# Designing a minibinder against endoribonuclease YbeY

The target is YbeY from Nitrospirota, a member of a family of bacterial enzymes involved in ribosomal RNA maturation. The site considered here spans several strands and the helices and loops beside them.

Target sequence: MKKSAVIIRIKDNQRKQKLATARIKSKLRVLLTSLGLPEAELSILFIGDHAMRSLNRRYRGKDKATDVLSFPMREGAFSSVQPHILGDIVISIPTALNQAKKAASPLSREIDRLLVHGLLHLVGHDHEQSRRGAETMKKKERKLLKRLRQ

Starting minibinder, 67 residues: MDLSNIRFNVAGNEFTLEQLIRIARADLEDAERDGDEDSEFIFSRFLERFYRQLKALLQEEAKEAQQ

All structures and binding changes here are computed predictions, not experimental observations. Each mutant is made from, and compared with, the best design so far, called the baseline. Substitutions are always in the binder.

## Arg45Asn and Arg49Asn

Problem: Both arginines lie in the second helix of the starting binder, which has no reliably modelled position on the target. Does replacing them with asparagine tighten its hold?

Solution: Seemingly not; the predicted grip stays similar. Trading these long, positive side chains for short, neutral ones leaves the placement uncertain, and the baseline stands.

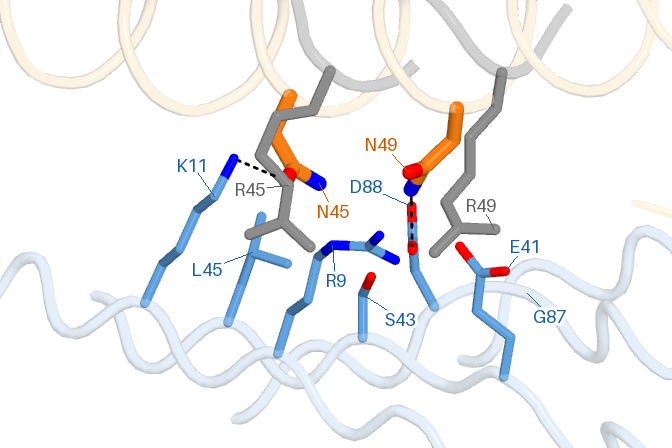
Arg45Asn and Arg49Asn near target Lys11, Ser43, Leu45 and Asp88, with old side chains gray, new ones orange and target residues blue. The close-ups each come from a single predicted structure, whose polar contacts are dashed; the text follows the consensus of the predictions, so the two can differ.

## Asp38Gln and Ile42Phe

Problem: These substitutions remove a negative charge and add an aromatic ring in the second helix, where no contacts can yet be assigned. Is this mutant going to bind worse?

Solution: No, about equally, by prediction. It finds no definite position either, and neither substitution is kept.

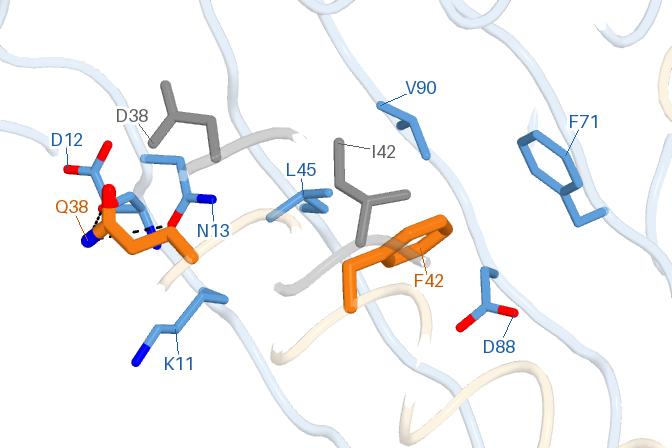
Asp38Gln and Ile42Phe with target Lys11, Asn13, Leu45 and Phe71.

## Gln53Phe

Problem: Gln53, in the second helix, has no established partner. Characterise the effect of Gln53Phe on binding.

Solution: Neutral: predicted binding is essentially unaltered. The extra hydrophobic surface does not settle the binder on the target, so glutamine stays.

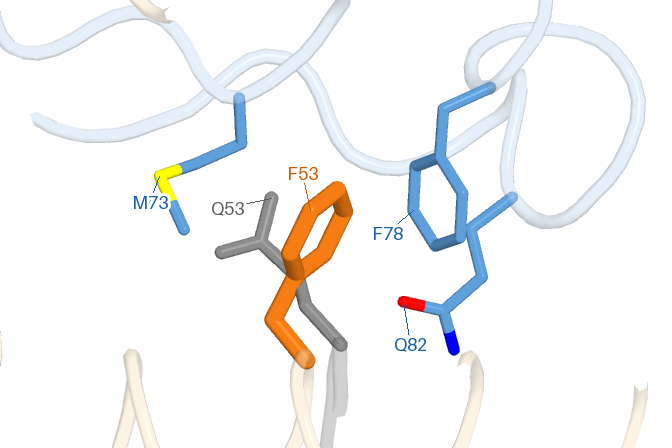
Gln53Phe with target Met73, Phe78 and Gln82.

## Leu57Tyr

Problem: Leu57 sits one helical turn further along, also without known contacts. Does Leu57Tyr bring about stronger binding?

Solution: No; computed binding roughly matches the baseline. The tyrosine rests against target Phe78, but this aromatic contact apparently adds too little, and it is not adopted.

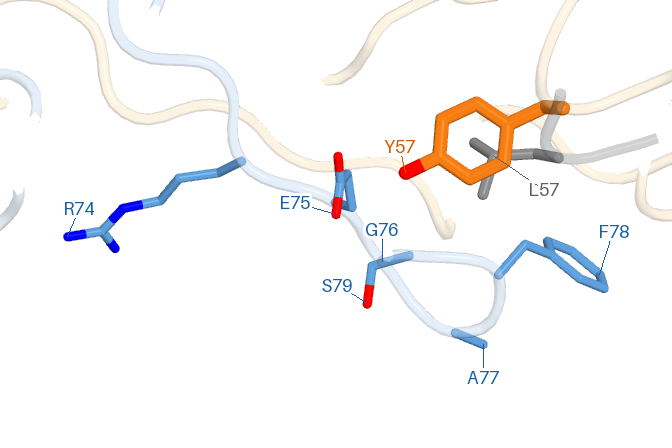
Leu57Tyr beside the target loop containing Glu75 and Phe78.

## Arg7Met

Problem: Arg7 lies in the binder's N-terminal loop, with no assignable contacts. Hypothetically, would an uncharged methionine make binding worse or better?

Solution: Neither, according to the prediction. The binder's placement remains unresolved, and Arg7 stays.

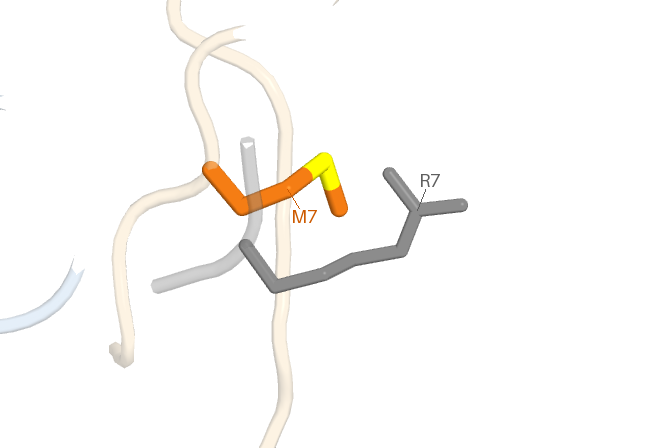
Arg7Met, with no target residue near enough to be drawn.

## Leu20Trp and Asp38Gln

Problem: Leu20 is in the first helix and Asp38 in the second, neither with a defined partner. Does the Leu20Trp, Asp38Gln mutant hold the target more tightly?

Solution: Seemingly not; its predicted grip loosens, and the pair is dropped. Without a dependable model of the complex, the loss cannot be traced to a contact or to either substitution.

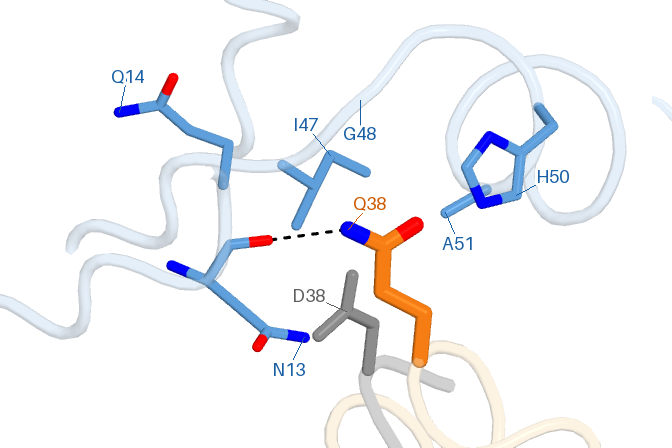
Asp38Gln with target Asn13, Ile47, His50 and Ala51.

## Phe15Tyr

Problem: Phe15 lies in the loop before the first helix, with no known target contact. Is adding a hydroxyl through Phe15Tyr going to make binding worse?

Solution: No, better, by prediction, and this mutant becomes the baseline. The binder now has a definable position, yet Tyr15 makes no consistent contact with the target. Its effect may be indirect; the contacts do not explain it.

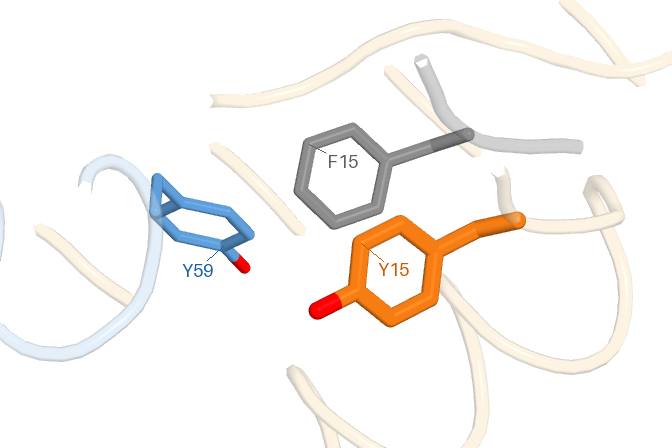
Phe15Tyr with target Tyr59.

## Ala11Gly and Gln53His

Problem: Loop residue Ala11 touches target Tyr59 and Arg60, while Gln53 lies against target Met73 and Phe78. Characterise the combined effect of Ala11Gly and Gln53His.

Solution: Unfavourable: predicted binding suffers, and both are discarded. Gly11 forms a backbone-to-backbone hydrogen bond with target Tyr59 but loses alanine's packing, and His53 keeps only target Met73. Binder Arg49 also loses its hydrogen bond to the backbone of target Phe71. Reduced packing may matter, though the two substitutions cannot be separated here.

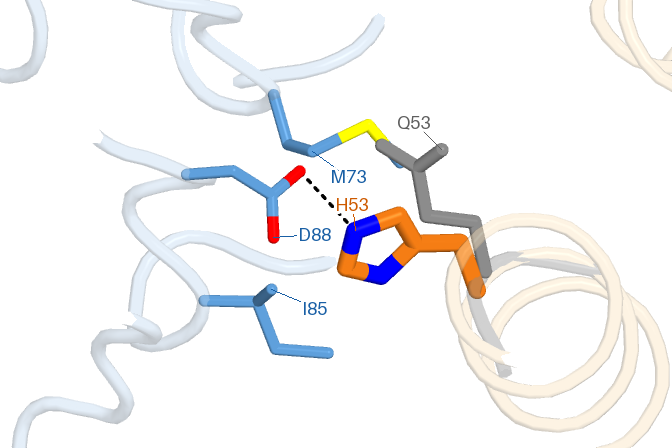
Gln53His with target Met73, Ile85 and Asp88, the old binder superimposed on the new pose.

## Arg45Tyr

Problem: Arg45, in the second helix, hydrogen-bonds to Ser43 on a target strand. Does Arg45Tyr bring about stronger binding?

Solution: Yes, much stronger binding is predicted, making this the new baseline. Tyr45 lies against target Lys11, Leu45 and Asp88 and hydrogen-bonds to that aspartate. The ring probably suits this mixed surface by covering nonpolar atoms while offering a hydroxyl to the acid, without bringing a positive charge near the lysine.

Binder Asp38, Ile42 and Phe46 also gain contacts with target His50, Ile47 and Asp88, respectively. Binder Phe46 leaves target Tyr59, and binder Arg49 loses its bond to the target's Phe71 backbone.

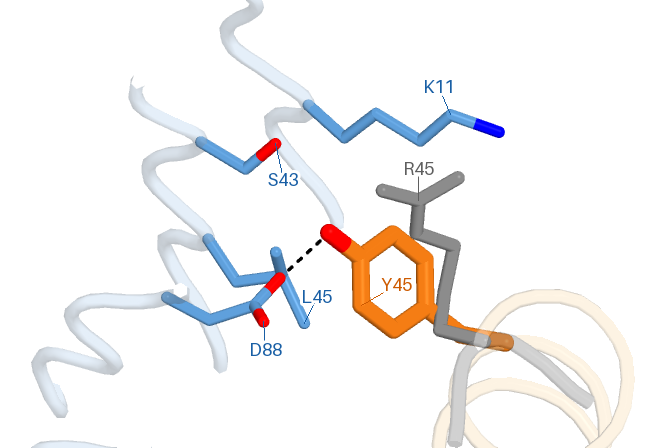
Arg45Tyr with target Lys11, Ser43, Leu45 and Asp88.

## Arg52Tyr

Problem: Arg52, in the second helix, forms a salt bridge with target Glu41 but sits close to the like charge of target Arg9. Hypothetically, would Arg52Tyr make binding worse or better?

Solution: Neither, in the model, so arginine stays. Tyr52 hydrogen-bonds to target Glu41, while binder Arg49 loses contact with target Met73. Giving up the salt bridge may offset the relief from repulsion.

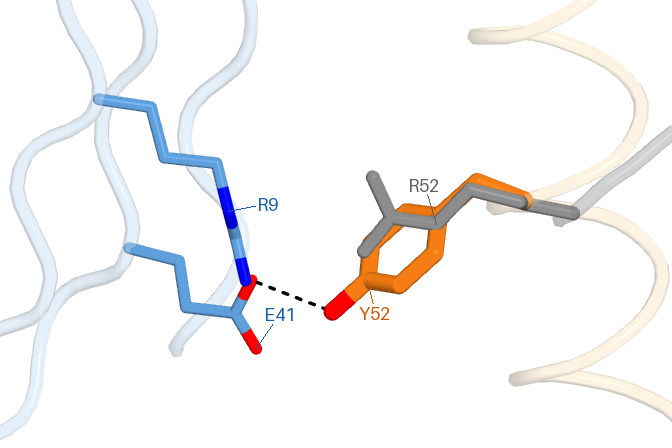
Arg52Tyr with target Arg9 and Glu41.

## Gln53His

Problem: In the Tyr45 baseline, Gln53 touches target Met73 and Phe78. Does Gln53His on its own tighten the hold?

Solution: Seemingly not; the predicted grip stays similar, and the baseline is unchanged. His53 keeps both partners and adds target Ile85. Target Met73 gains binder Phe8 but loses binder Arg49, so contacts appear to be reshuffled with little net benefit.

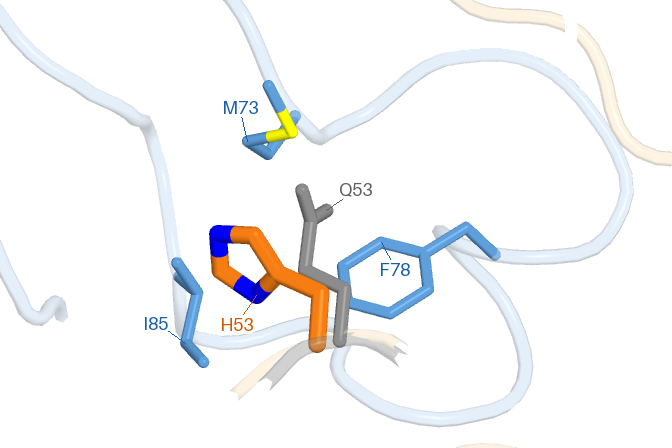
Gln53His with target Met73, Phe78 and Ile85.

## Val10Ser and Ala56Leu

Problem: Loop residue Val10 rests on target Tyr59 and Phe71, and Ala56, in the second helix, on target Phe78 and Gln82. Is the Val10Ser, Ala56Leu mutant going to bind worse?

Solution: No, it is predicted to bind better, and both substitutions enter the baseline. Ser10 has no steady target partner, while Leu56 keeps alanine's partners with a larger hydrophobic side chain.

The binder also shifts. Its Ser4 forms a backbone-to-backbone hydrogen bond with target Ser70, and its Asn5 meets target Pro72 and His121. Binder Ile6, Phe8 and Ala11 leave target Ala77, Phe78 and Tyr59, respectively. The repositioned loop or fuller packing by leucine could explain the gain, but neither substitution can be credited alone.

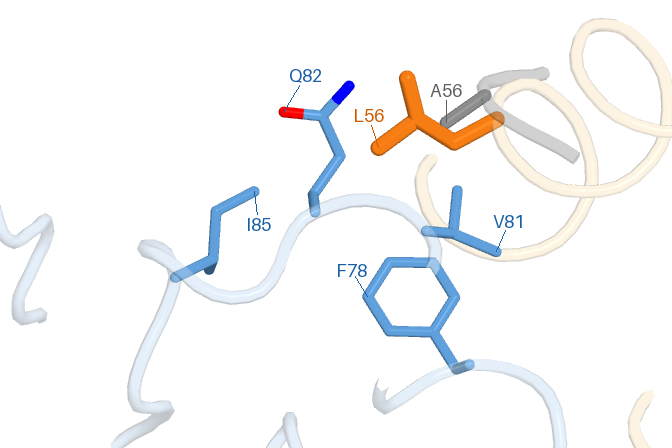
Ala56Leu with target Phe78, Val81, Gln82 and Ile85.

## Asp27Glu and Glu60Gln

Problem: Asp27, in the first helix, forms a salt bridge with target Arg58, and Glu60, in the second, touches target Val81. Characterise the effect of Asp27Glu with Glu60Gln.

Solution: Unfavourable: computed binding suffers, so neither is kept. Glu27 retains the salt bridge and adds packing on the arginine, and Gln60 still touches target Val81. Binder Leu20 and Ile23 gain contact with target Tyr59, but binder Ser4, Asn5 and Ile6 lose their links to target Ser70, Pro72 and Tyr59. Those losses in the loop may outweigh the gains.

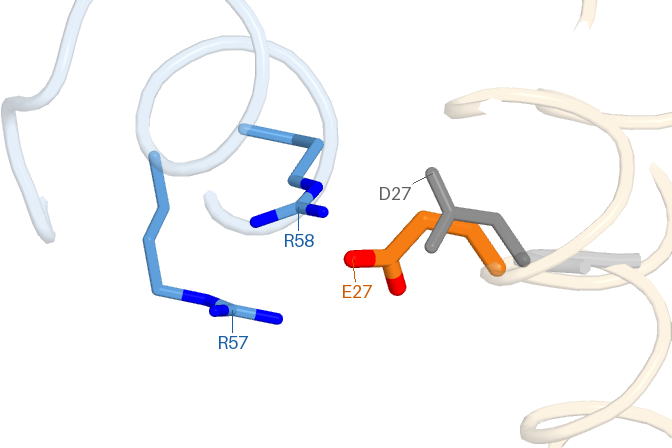
Asp27Glu with target Arg57 and Arg58.

## Gln53His alongside Ser10 and Leu56

Problem: In the present baseline, Gln53 still lies against target Met73 and Phe78. Does Gln53His bring about stronger binding here?

Solution: No, predicted binding weakens, and glutamine stays. His53 keeps both partners, and binder Phe8 and Phe46 gain some packing. However, binder Ser4 and Phe8 lose hydrogen bonds to target Ser70 and Glu75, and binder Asn5 leaves target Pro72. Histidine was neutral before the loop moved, so its cost probably comes from disturbing the newer arrangement.

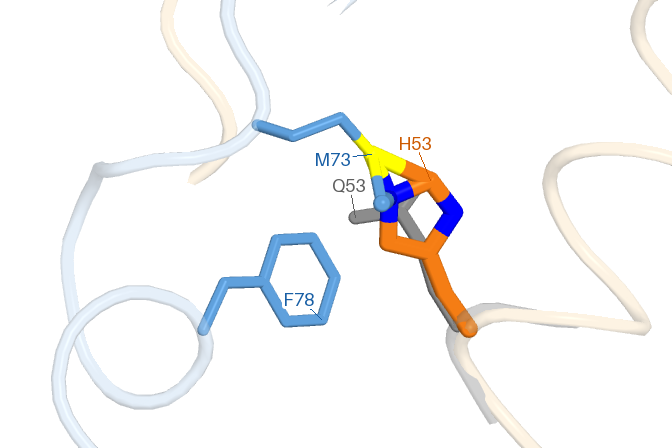
Gln53His with target Met73 and Phe78.

## Asn5Lys and Gln53Arg

Problem: Loop residue Asn5 hydrogen-bonds to target Ser70 and touches target Pro72 and His121, while Gln53 contacts target Met73 and Phe78. Hypothetically, would Asn5Lys with Gln53Arg make binding worse or better?

Solution: Worse, by prediction, and the pair is set aside. Lys5 finds no lasting partner. Arg53 touches target Met73 and bonds to its backbone, but leaves target Phe78. The binder shifts, gaining contacts through Phe46 and Arg49, while its Ser4 loses target Ser70 and its Ile6 loses target Tyr59 and Arg60. A loosened loop is a plausible cause, though either substitution could be responsible.

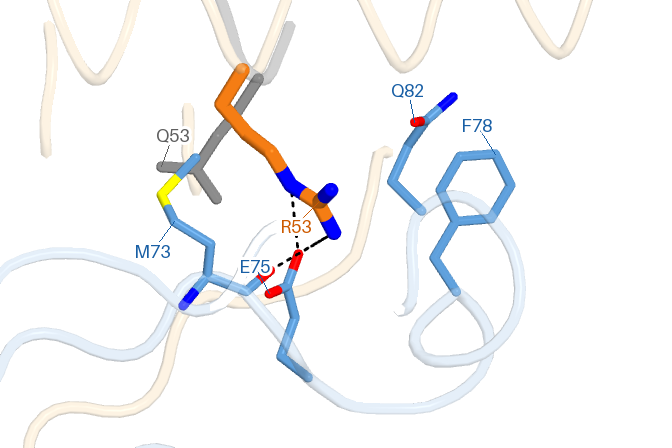
Gln53Arg with target Met73, Glu75, Phe78 and Gln82.

## Phe50Trp

Problem: Phe50, in the second helix, only grazes target Tyr59. Does the Phe50Trp mutant hold on more tightly?

Solution: Seemingly not; its modelled grip loosens, so phenylalanine stays. Trp50 packs against and hydrogen-bonds to target Tyr59, but the binder moves. Its Ser4 loses the bond to target Ser70, and its Asn5 leaves target Pro72 and His121. The larger ring seems to gain local contact at the loop's expense.

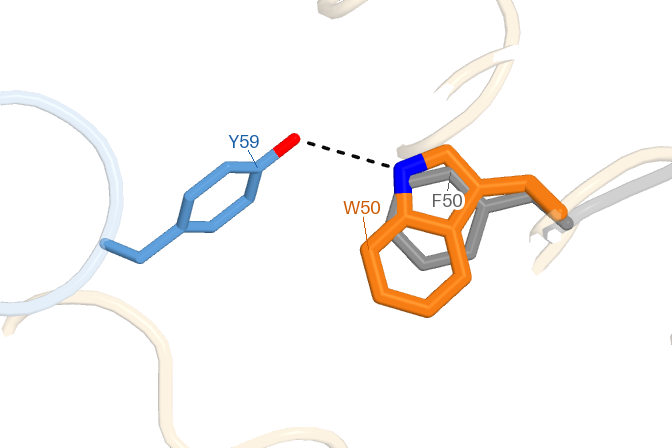
Phe50Trp with target Tyr59.

## Ile42Val

Problem: Ile42, in the second helix, sits on a hydrophobic patch of target Leu45, Ile47 and Leu55. Is Ile42Val going to bind worse?

Solution: No, about equally in the prediction, and the baseline stands. Val42 exchanges target Leu45 for Ala51 and keeps the other two partners, while binder Phe46 gains target Val90. The patch appears to accept either branched side chain.

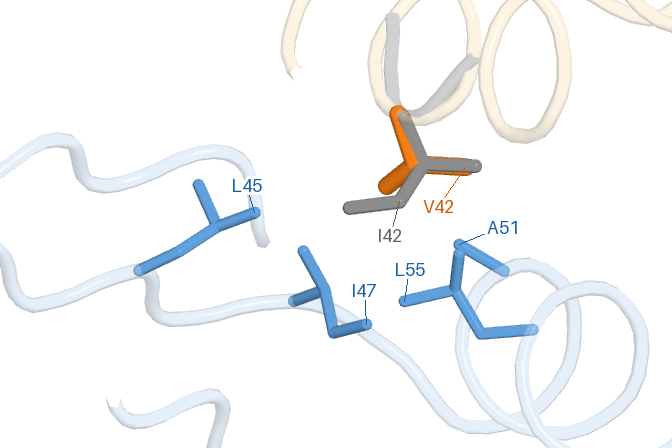
Ile42Val with target Leu45, Ile47, Ala51 and Leu55.

## Arg49Tyr

Problem: Arg49, in the second helix, hydrogen-bonds to the backbone of target Phe71 and Pro72, packs against target Met73 and Asp88, and forms a salt bridge with that aspartate. Characterise the effect of Arg49Tyr.

Solution: Strongly unfavourable: predicted binding suffers greatly, and arginine stays. Tyr49 keeps the packing and hydrogen-bonds to target Asp88, but the salt bridge and backbone bonds disappear. The binder shifts, and its Ser4 and Asn5 lose their contacts with target Ser70, Pro72 and His121. In this arrangement, one neutral hydroxyl probably cannot replace arginine's charge and multiple hydrogen-bond donors.

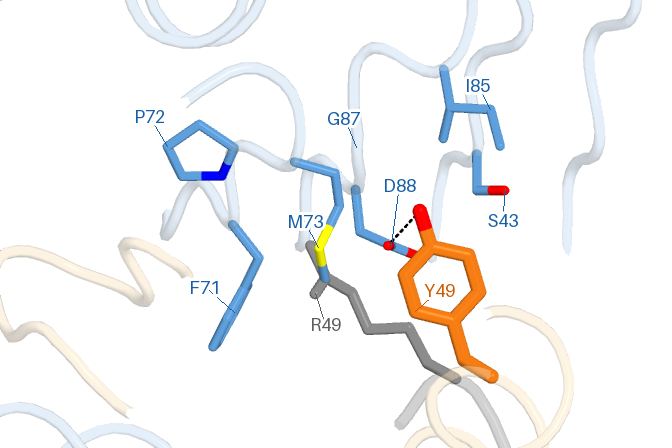
Arg49Tyr with target Phe71, Pro72, Met73 and Asp88.

## The best design

The best design carries Val10Ser, Phe15Tyr, Arg45Tyr and Ala56Leu. It is predicted to bind far better than the start, with a confidently modelled interface.

Its sequence: MDLSNIRFNSAGNEYTLEQLIRIARADLEDAERDGDEDSEFIFSYFLERFYRQLKLLLQEEAKEAQQ

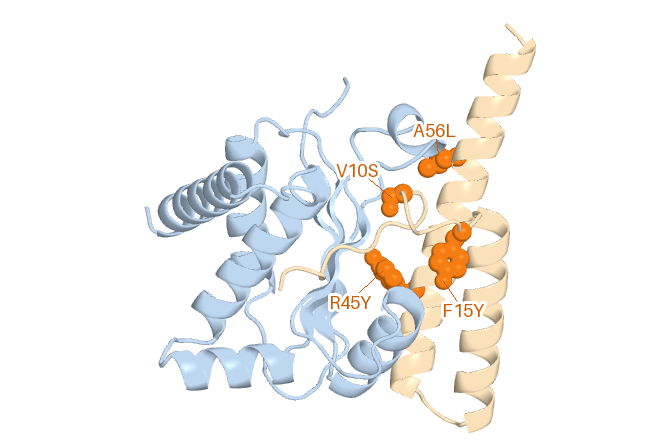
The whole final complex, with the target pale blue, the binder pale orange and side chains that differ from the start as orange spheres.

## What this target wants from a binder

The predictions favour a helix that matches the target's mixed hydrophobic and charged surface. Binder position 45 suits tyrosine, which covers target Lys11 and Leu45 and bonds to target Asp88. Position 49 suits arginine, which links the same aspartate to the backbone of target Phe71 and Pro72. Binder Phe41, Phe46 and a branched hydrophobic residue at 42 cover the patch around target Leu45, Ile47, Leu55 and Phe71. Further along, binder Gln53, Leu56 and Leu57 gather around target Phe78, while binder Asp27, on the other helix, pairs with target Arg58.

They also favour an N-terminal loop lying closely along the target, with binder Ser4 and Ile6 bonded to the backbone of target Ser70 and binder Asn5 against target Pro72 and His121. This arrangement appears when Ser10 and Leu56 arrive together. Tyr15 is favoured too, without a clear contact to explain it.

In this setting, the predictions argue against tyrosine at 49, tryptophan at 50 and histidine at 53, and against the pairs Asn5Lys with Gln53Arg and Asp27Glu with Glu60Gln. Each loses contacts at Ser4 and Asn5, which suggests that a new local contact is worth little if it unseats the binder's loop.